Designing a minibinder against a bacterial DUF5666 domain-containing protein

Target sequence: MTRRLTISAAFALLLLGAPGMSAHDEFRIIGTIAKRQESQLDVKTKEGKTISIALNKETFISRDKKKVAIAELRIGRSVVVDALGDSIDELVALEVRLVPSLAAAPAK

Starting binder, 69 residues: DYEYEYEQYEREERILRVVLRAVKNGERAGIRILRYILREKNPMYIRILIKLIREDPEVIYYIYLVLLA

The site combines a hydrophobic patch on the target's strands (Leu84, Val92, Leu94) with Asn56 and several acidic residues (Glu26, Glu58, Asp86, Glu90). The binder meets it with helices 1 and 2. All structures and binding effects here come from computation, not measurement. Each round modifies the template, meaning the best design so far.

1. Asn42Asp/Leu65Ile changes a loop residue and a helix 4 residue, neither in steady contact with the target. For this variant, predicted affinity holds steady. The replacements make no lasting contact either, which probably explains it, and the template stays.

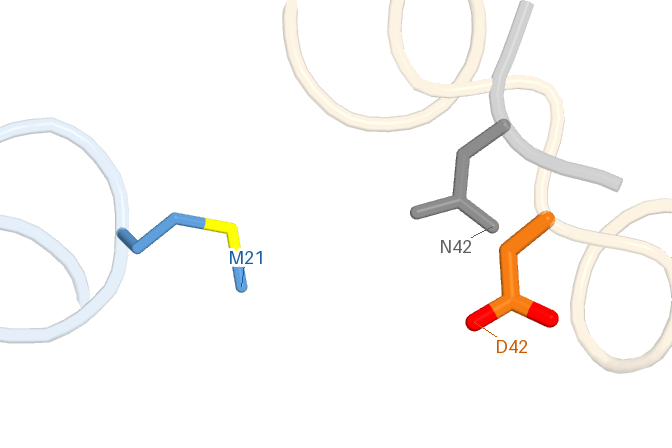
Asn42Asp with target Met21, showing the old side chain in gray, the new in orange and the target in blue. In every panel, a dashed line is a polar contact in that particular model; the text goes by what most predictions agree on, which may be fewer bonds.

2. Glu27Arg alters a loop residue that grazes target Ser39 and Ala54. With this substitution, the binder is expected to bind about equally well. Arginine only brushes target Ala54 and Glu90 through Val92, apparently too lightly to matter, and is not kept.

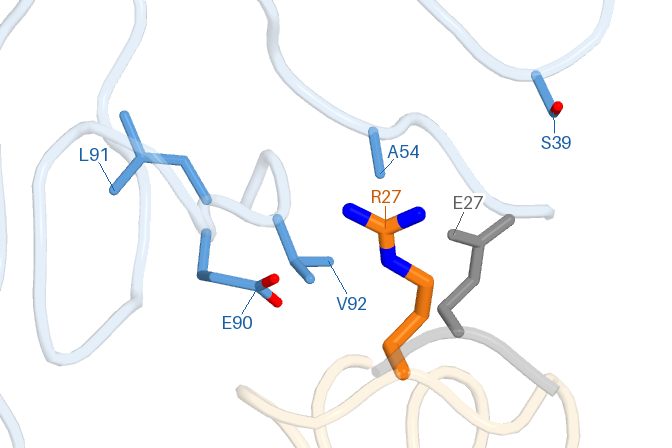
Glu27Arg with target Ser39, Ala54 and Glu90 through Val92.

3. Ala29Leu/Ile33Leu changes helix 2, where alanine rests against target Glu90 and isoleucine against His24, Leu84 and Gly85. It yields a binder predicted to grip far more firmly, which becomes the template. Leu29 additionally reaches target Leu91 and Val92, while Leu33 keeps the same partners. The pose shifts, and binder Arg14 gains a salt bridge to target Glu95. Extra hydrophobic burial likely helps, though neither substitution is tested alone.

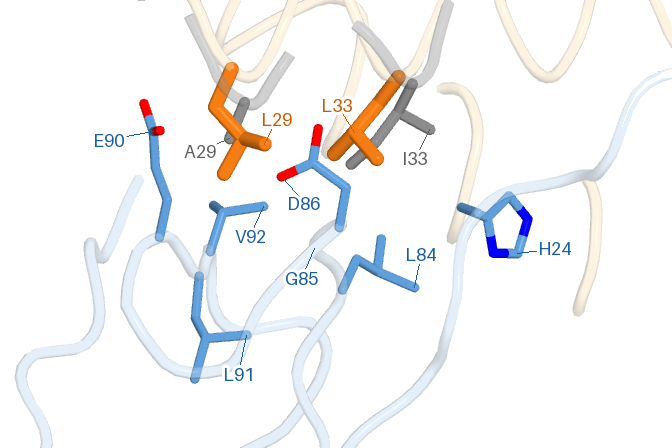
Ala29Leu/Ile33Leu with target His24, Leu84, Gly85 and Glu90 through Val92.

4. Glu40Phe/Ile60Leu replaces a helix 2 residue skimming target Met21 and Ala23, and a helix 4 residue skimming target Ile7. Judged against the template, it confers diminished predicted binding and is dropped. Phe40 lies against target Ala23 and Leu60 makes no lasting contact. Binder Lys41 and Leu67 lose their target contacts, possibly outweighing the new packing.

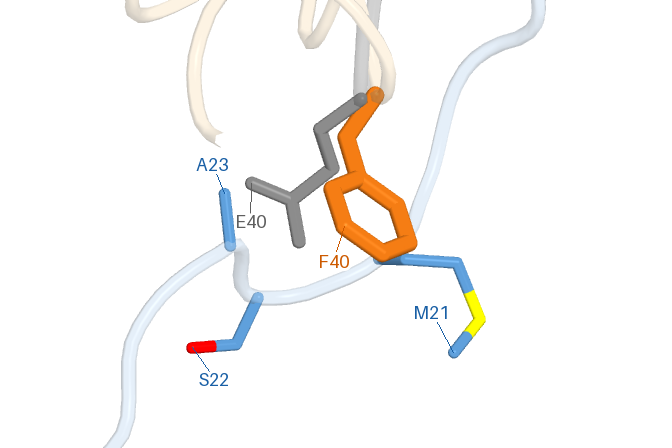
Glu40Phe with target Met21, Ser22 and Ala23.

5. Val18Ile/Arg21Ala/Ile53Met changes two helix 1 residues touching target Asn56 and Glu58, the valine also meeting Val92 and Leu94, plus a noncontacting helix 3 residue. Predicted affinity declines sharply, so the template stays. Ile18 keeps valine's contacts, Ala21 barely reaches its partners and Met53 makes none. The salt bridge to target Glu95 disappears. Crowding at 18 or lost packing at 21 could be responsible.

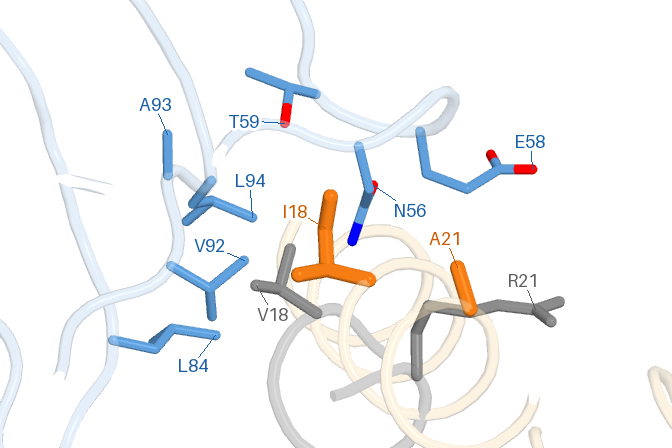
Val18Ile/Arg21Ala with target Asn56, Glu58, Val92 and Leu94.

6. Arg11Gln/Arg32Phe replaces arginines that form salt bridges to target Glu26 (from helix 1) and to Asp86 and Glu90 (from helix 2). If it is made, the binder is expected to bind far worse, and it is discarded. No reliable pose emerges, but removing two positive charges facing acidic residues is a plausible cause.

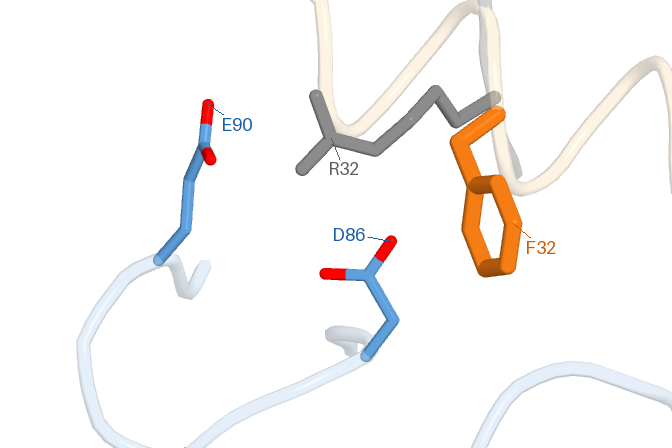
Arg32Phe overlaid on the template's pose, with target Asp86 and Glu90.

7. Ala22Gln/Tyr36Arg/Leu68Asn spans helices 1, 2 and 4. Alanine grazes target Asn56, tyrosine contacts target Ala23 and hydrogen-bonds to Asp86, and leucine grazes target Leu13. The resulting binder is predicted to grip more firmly and becomes the template. Gln22 hydrogen-bonds to target Asn56 and meets Val92, Arg36 forms a salt bridge with target Asp86, and Asn68 sits free. Both new polar pairings may contribute.

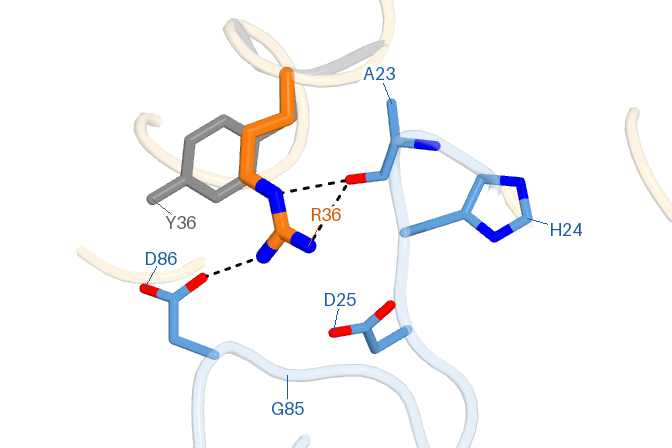
Tyr36Arg with target Ala23, Asp25 and Asp86.

8. Arg11His/Arg17Lys changes helix 1 arginines, the first paired with target Glu26 and Asp82, the second leaning on Glu58. Against the template, it confers essentially no change in modelled binding and is not kept. His11 hydrogen-bonds to target Glu26 and Lys17 still meets target Glu58, so both seem adequate stand-ins.

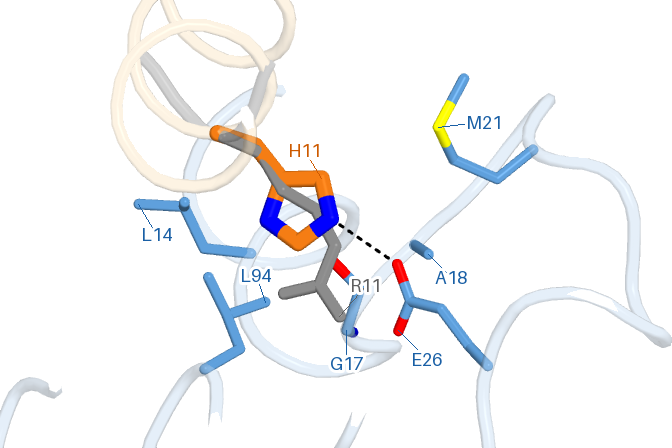
Arg11His with target Met21, Glu26 and Leu94.

9. Leu33Val/Glu40Asp shortens two helix 2 residues: leucine touches target Gly85, while glutamate touches target Ser22 and hydrogen-bonds to the Ala23 backbone. For this variant, computed affinity declines, and the template stays. Val33 and Asp40 merely brush target Leu84 and Met21, respectively, suggesting insufficient reach.

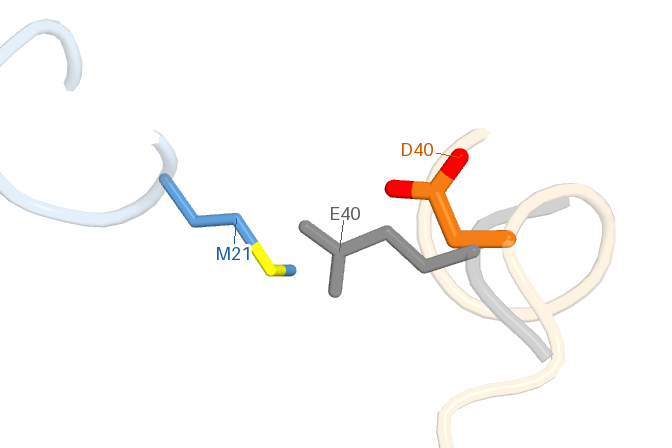
Glu40Asp with target Met21.

10. Arg11Leu/Arg21Pro/Arg39Lys replaces three arginines. The first pairs with target Glu26 and Asp82, the second lies along target Asn56 through Glu58, and the third, on helix 2, has no steady partner. The binder is expected to bind worse and is set aside. Leu11 hardly reaches target Glu26, Pro21 still meets target Asn56 and Glu58, and Lys39 stays free. Lost salt bridges or proline straining helix 1 could explain this.

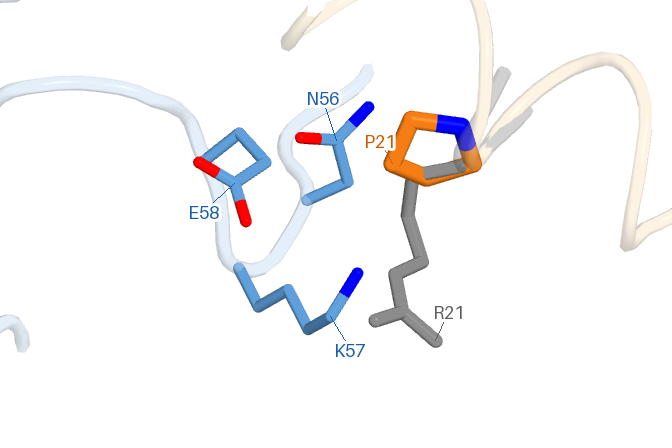
Arg21Pro with target Asn56, Lys57 and Glu58.

11. Glu12Lys reverses the charge of a helix 1 residue hydrogen-bonded to target His24. It yields a binder predicted to grip more firmly, the new template. Lys12 has no steady partner, so its own contacts do not explain the gain. Elsewhere, binder Arg14 and Arg36 settle against target Phe60 and Asp25, respectively. A more positive binder may suit this acidic site.

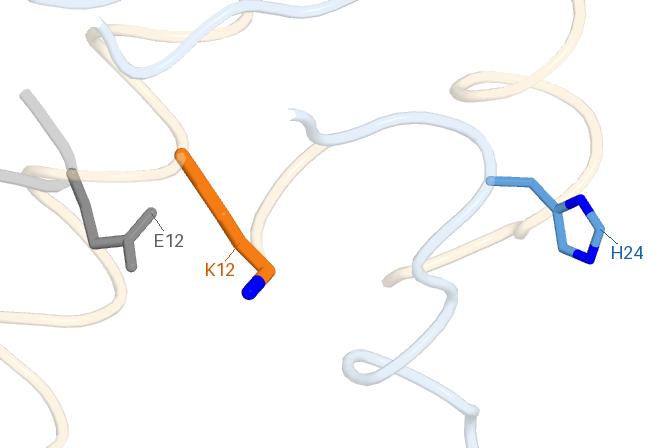
Glu12Lys with target His24.

12. Gln22Glu/Leu29Asn/Arg36Trp replaces the glutamine bonded to target Asn56, the leucine covering target Leu91 and Val92, and the arginine bridging target Asp25 and Asp86. Judged against the template, it confers greatly diminished predicted binding and is dropped. The binder cannot be placed confidently. Lost hydrophobic packing and a poorer charge match are both plausible causes.

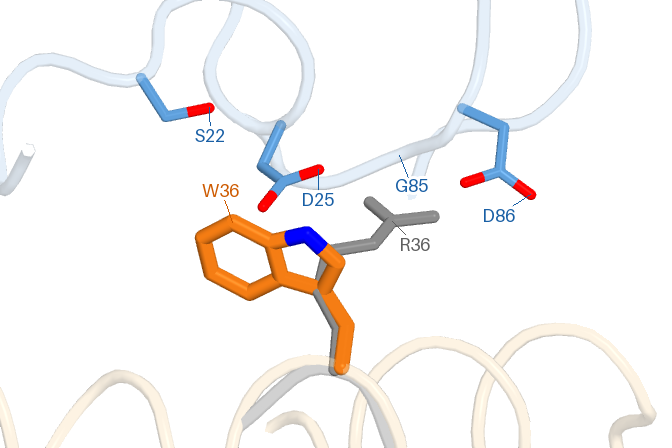
Arg36Trp overlaid on the template's pose, with target Asp25 and Asp86.

13. Val18Tyr/Asn42Trp enlarges the valine seated on target Glu58, Val92 and Leu94, along with a noncontacting loop residue. Predicted affinity falls steeply, and the template stays. There is no trustworthy pose to inspect, but tyrosine may be too large for valine's place.

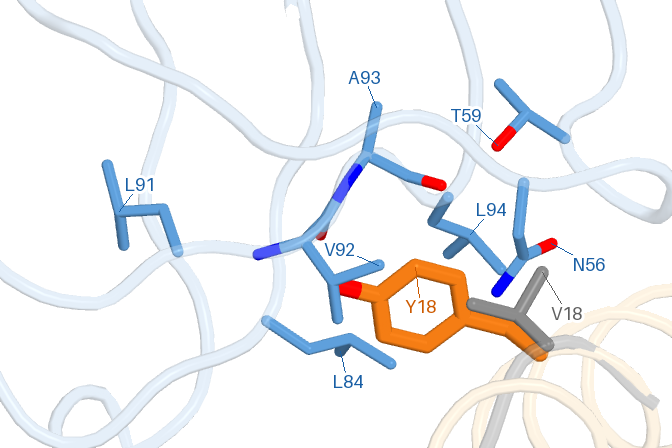
Val18Tyr overlaid on the template's pose, with target Asn56, Val92 and Leu94.

14. Arg21Glu/Arg35Lys changes an arginine that touches target Asn56 and pairs with Glu58, plus a free one on helix 2. With both made, the binder is expected to bind about equally well, and neither is kept. Glu21 lies along target Asn56, Lys57 and Glu58 despite sharing the last one's charge, suggesting that packing matters more than charge here.

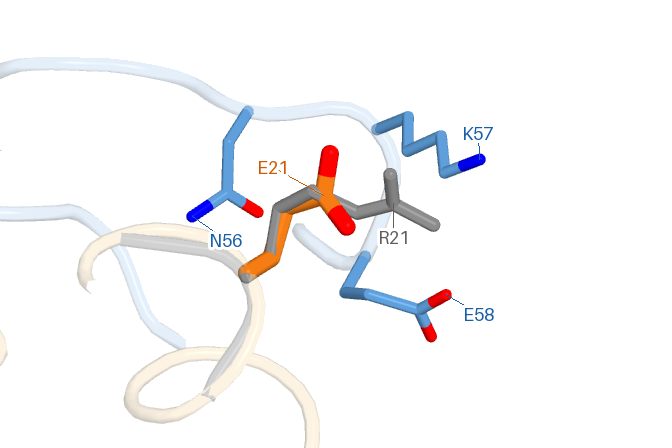
Arg21Glu with target Asn56, Lys57 and Glu58.

15. Gln22Asn/Leu29Phe/Leu33Glu alters residues touching target Asn56 and Val92; Gly85 and Glu90 through Val92; and Leu84, respectively. It yields a binder predicted to grip far less firmly, which is discarded. Asn22 loses the hydrogen bond, and Phe29 trades target Glu90 and Leu91 for Leu84. Glu33 hydrogen-bonds to target His24 but sits near negatively charged Asp86. Any of the three could hurt.

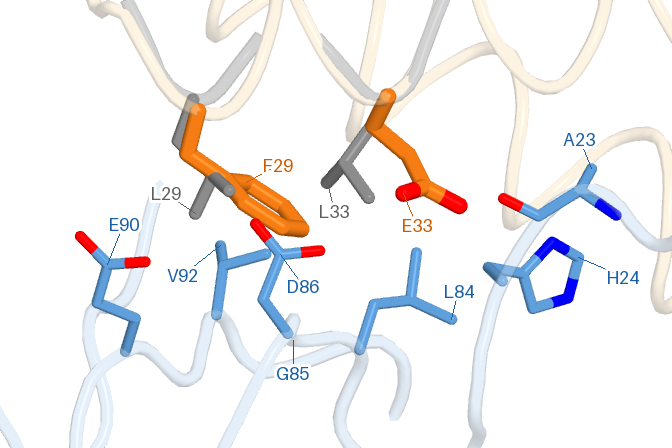
Leu29Phe/Leu33Glu with target His24, Leu84, Asp86 and Val92.

16. Leu33His/Arg36Asp replaces the leucine on target Leu84 and the arginine paired with target Asp25 and Asp86. Relative to the template, it confers much weaker modelled binding and is dropped. In a shifted pose, His33 still meets target Leu84, while Asp36 rests on target Ala23 without either salt bridge. The charge reversal is a likely contributor, though it is not isolated.

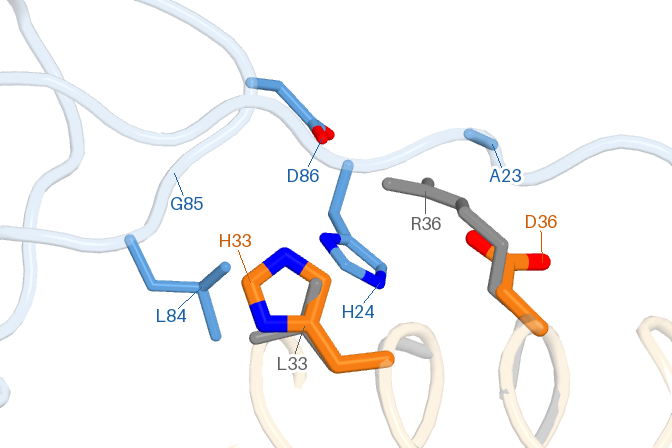
Leu33His/Arg36Asp with target Ala23, Leu84 and Asp86.

17. Arg17Phe/Leu29Tyr/Leu33Val changes the arginine against target Glu58 and the leucines covering target Leu84, Gly85 and Glu90 through Val92. For this variant, predicted affinity declines severely, and the template stays. No dependable pose results, so a poor fit from enlarging one leucine and shrinking the other is only a guess.

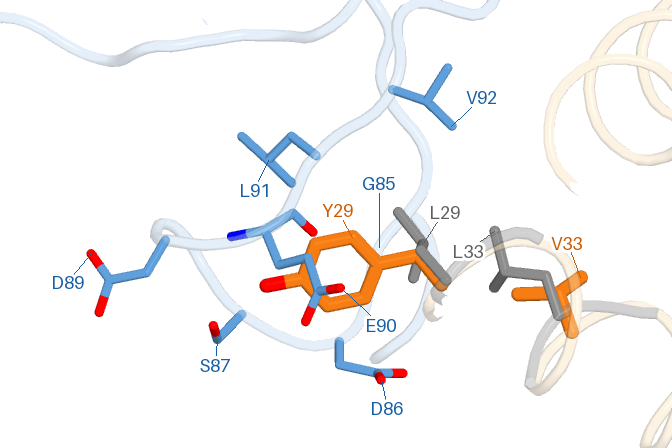
Leu29Tyr/Leu33Val overlaid on the template's pose, with target Gly85, Asp86 and Glu90 through Val92.

18. Tyr2Glu/Arg21Glu changes a noncontacting helix 1 tyrosine and the arginine against target Asn56 and Glu58. The binder is expected to bind about as well as the template, which stays. Glu2 makes no steady contact and Glu21 again lies along target Asn56 through Glu58, supporting tolerance for either charge there.

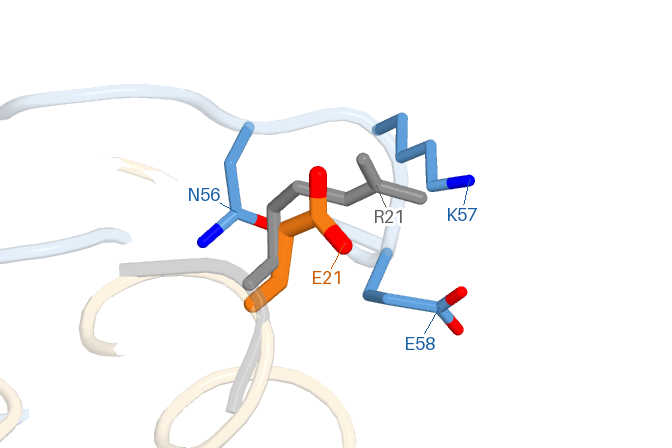
Arg21Glu beside target Asn56, Lys57 and Glu58.

The best design carries Glu12Lys/Ala22Gln/Ala29Leu/Ile33Leu/Tyr36Arg/Leu68Asn and is predicted to bind far better than the start, with a confidently modelled interface.

Final sequence: DYEYEYEQYERKERILRVVLRQVKNGERLGIRLLRRILREKNPMYIRILIKLIREDPEVIYYIYLVLNA

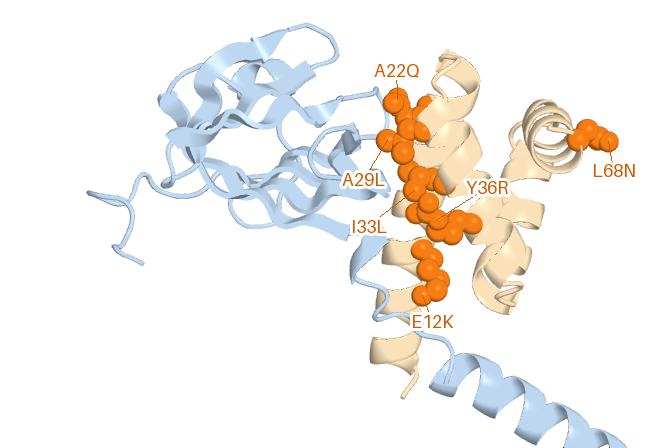
The final complex, with the target pale blue, the binder pale orange and substituted side chains as orange spheres.

For this target, the predictions favor an aliphatic center: binder Ile15, Val18, Leu29 and Leu33 covering target Leu84, Leu91, Val92 and Leu94. Around it they favor positive side chains, with binder Arg11 facing target Glu26, Arg14 facing Glu95, Arg32 facing Asp86 and Glu90, and Arg36 facing Asp25 and Asp86. Binder Gln22 supplies a hydrogen bond to target Asn56. On the binder, lysine is preferred to glutamate at 12, while histidine is tolerated at 11 and glutamate at 21.

The predictions disfavor variants with aromatics at binder positions 18 or 29, shorter or polar replacements for the two leucines, loss of the positive charge at 32 or 36, or alanine or proline at 21. These warnings all come from combined substitutions, so the cost of each alone remains uncertain.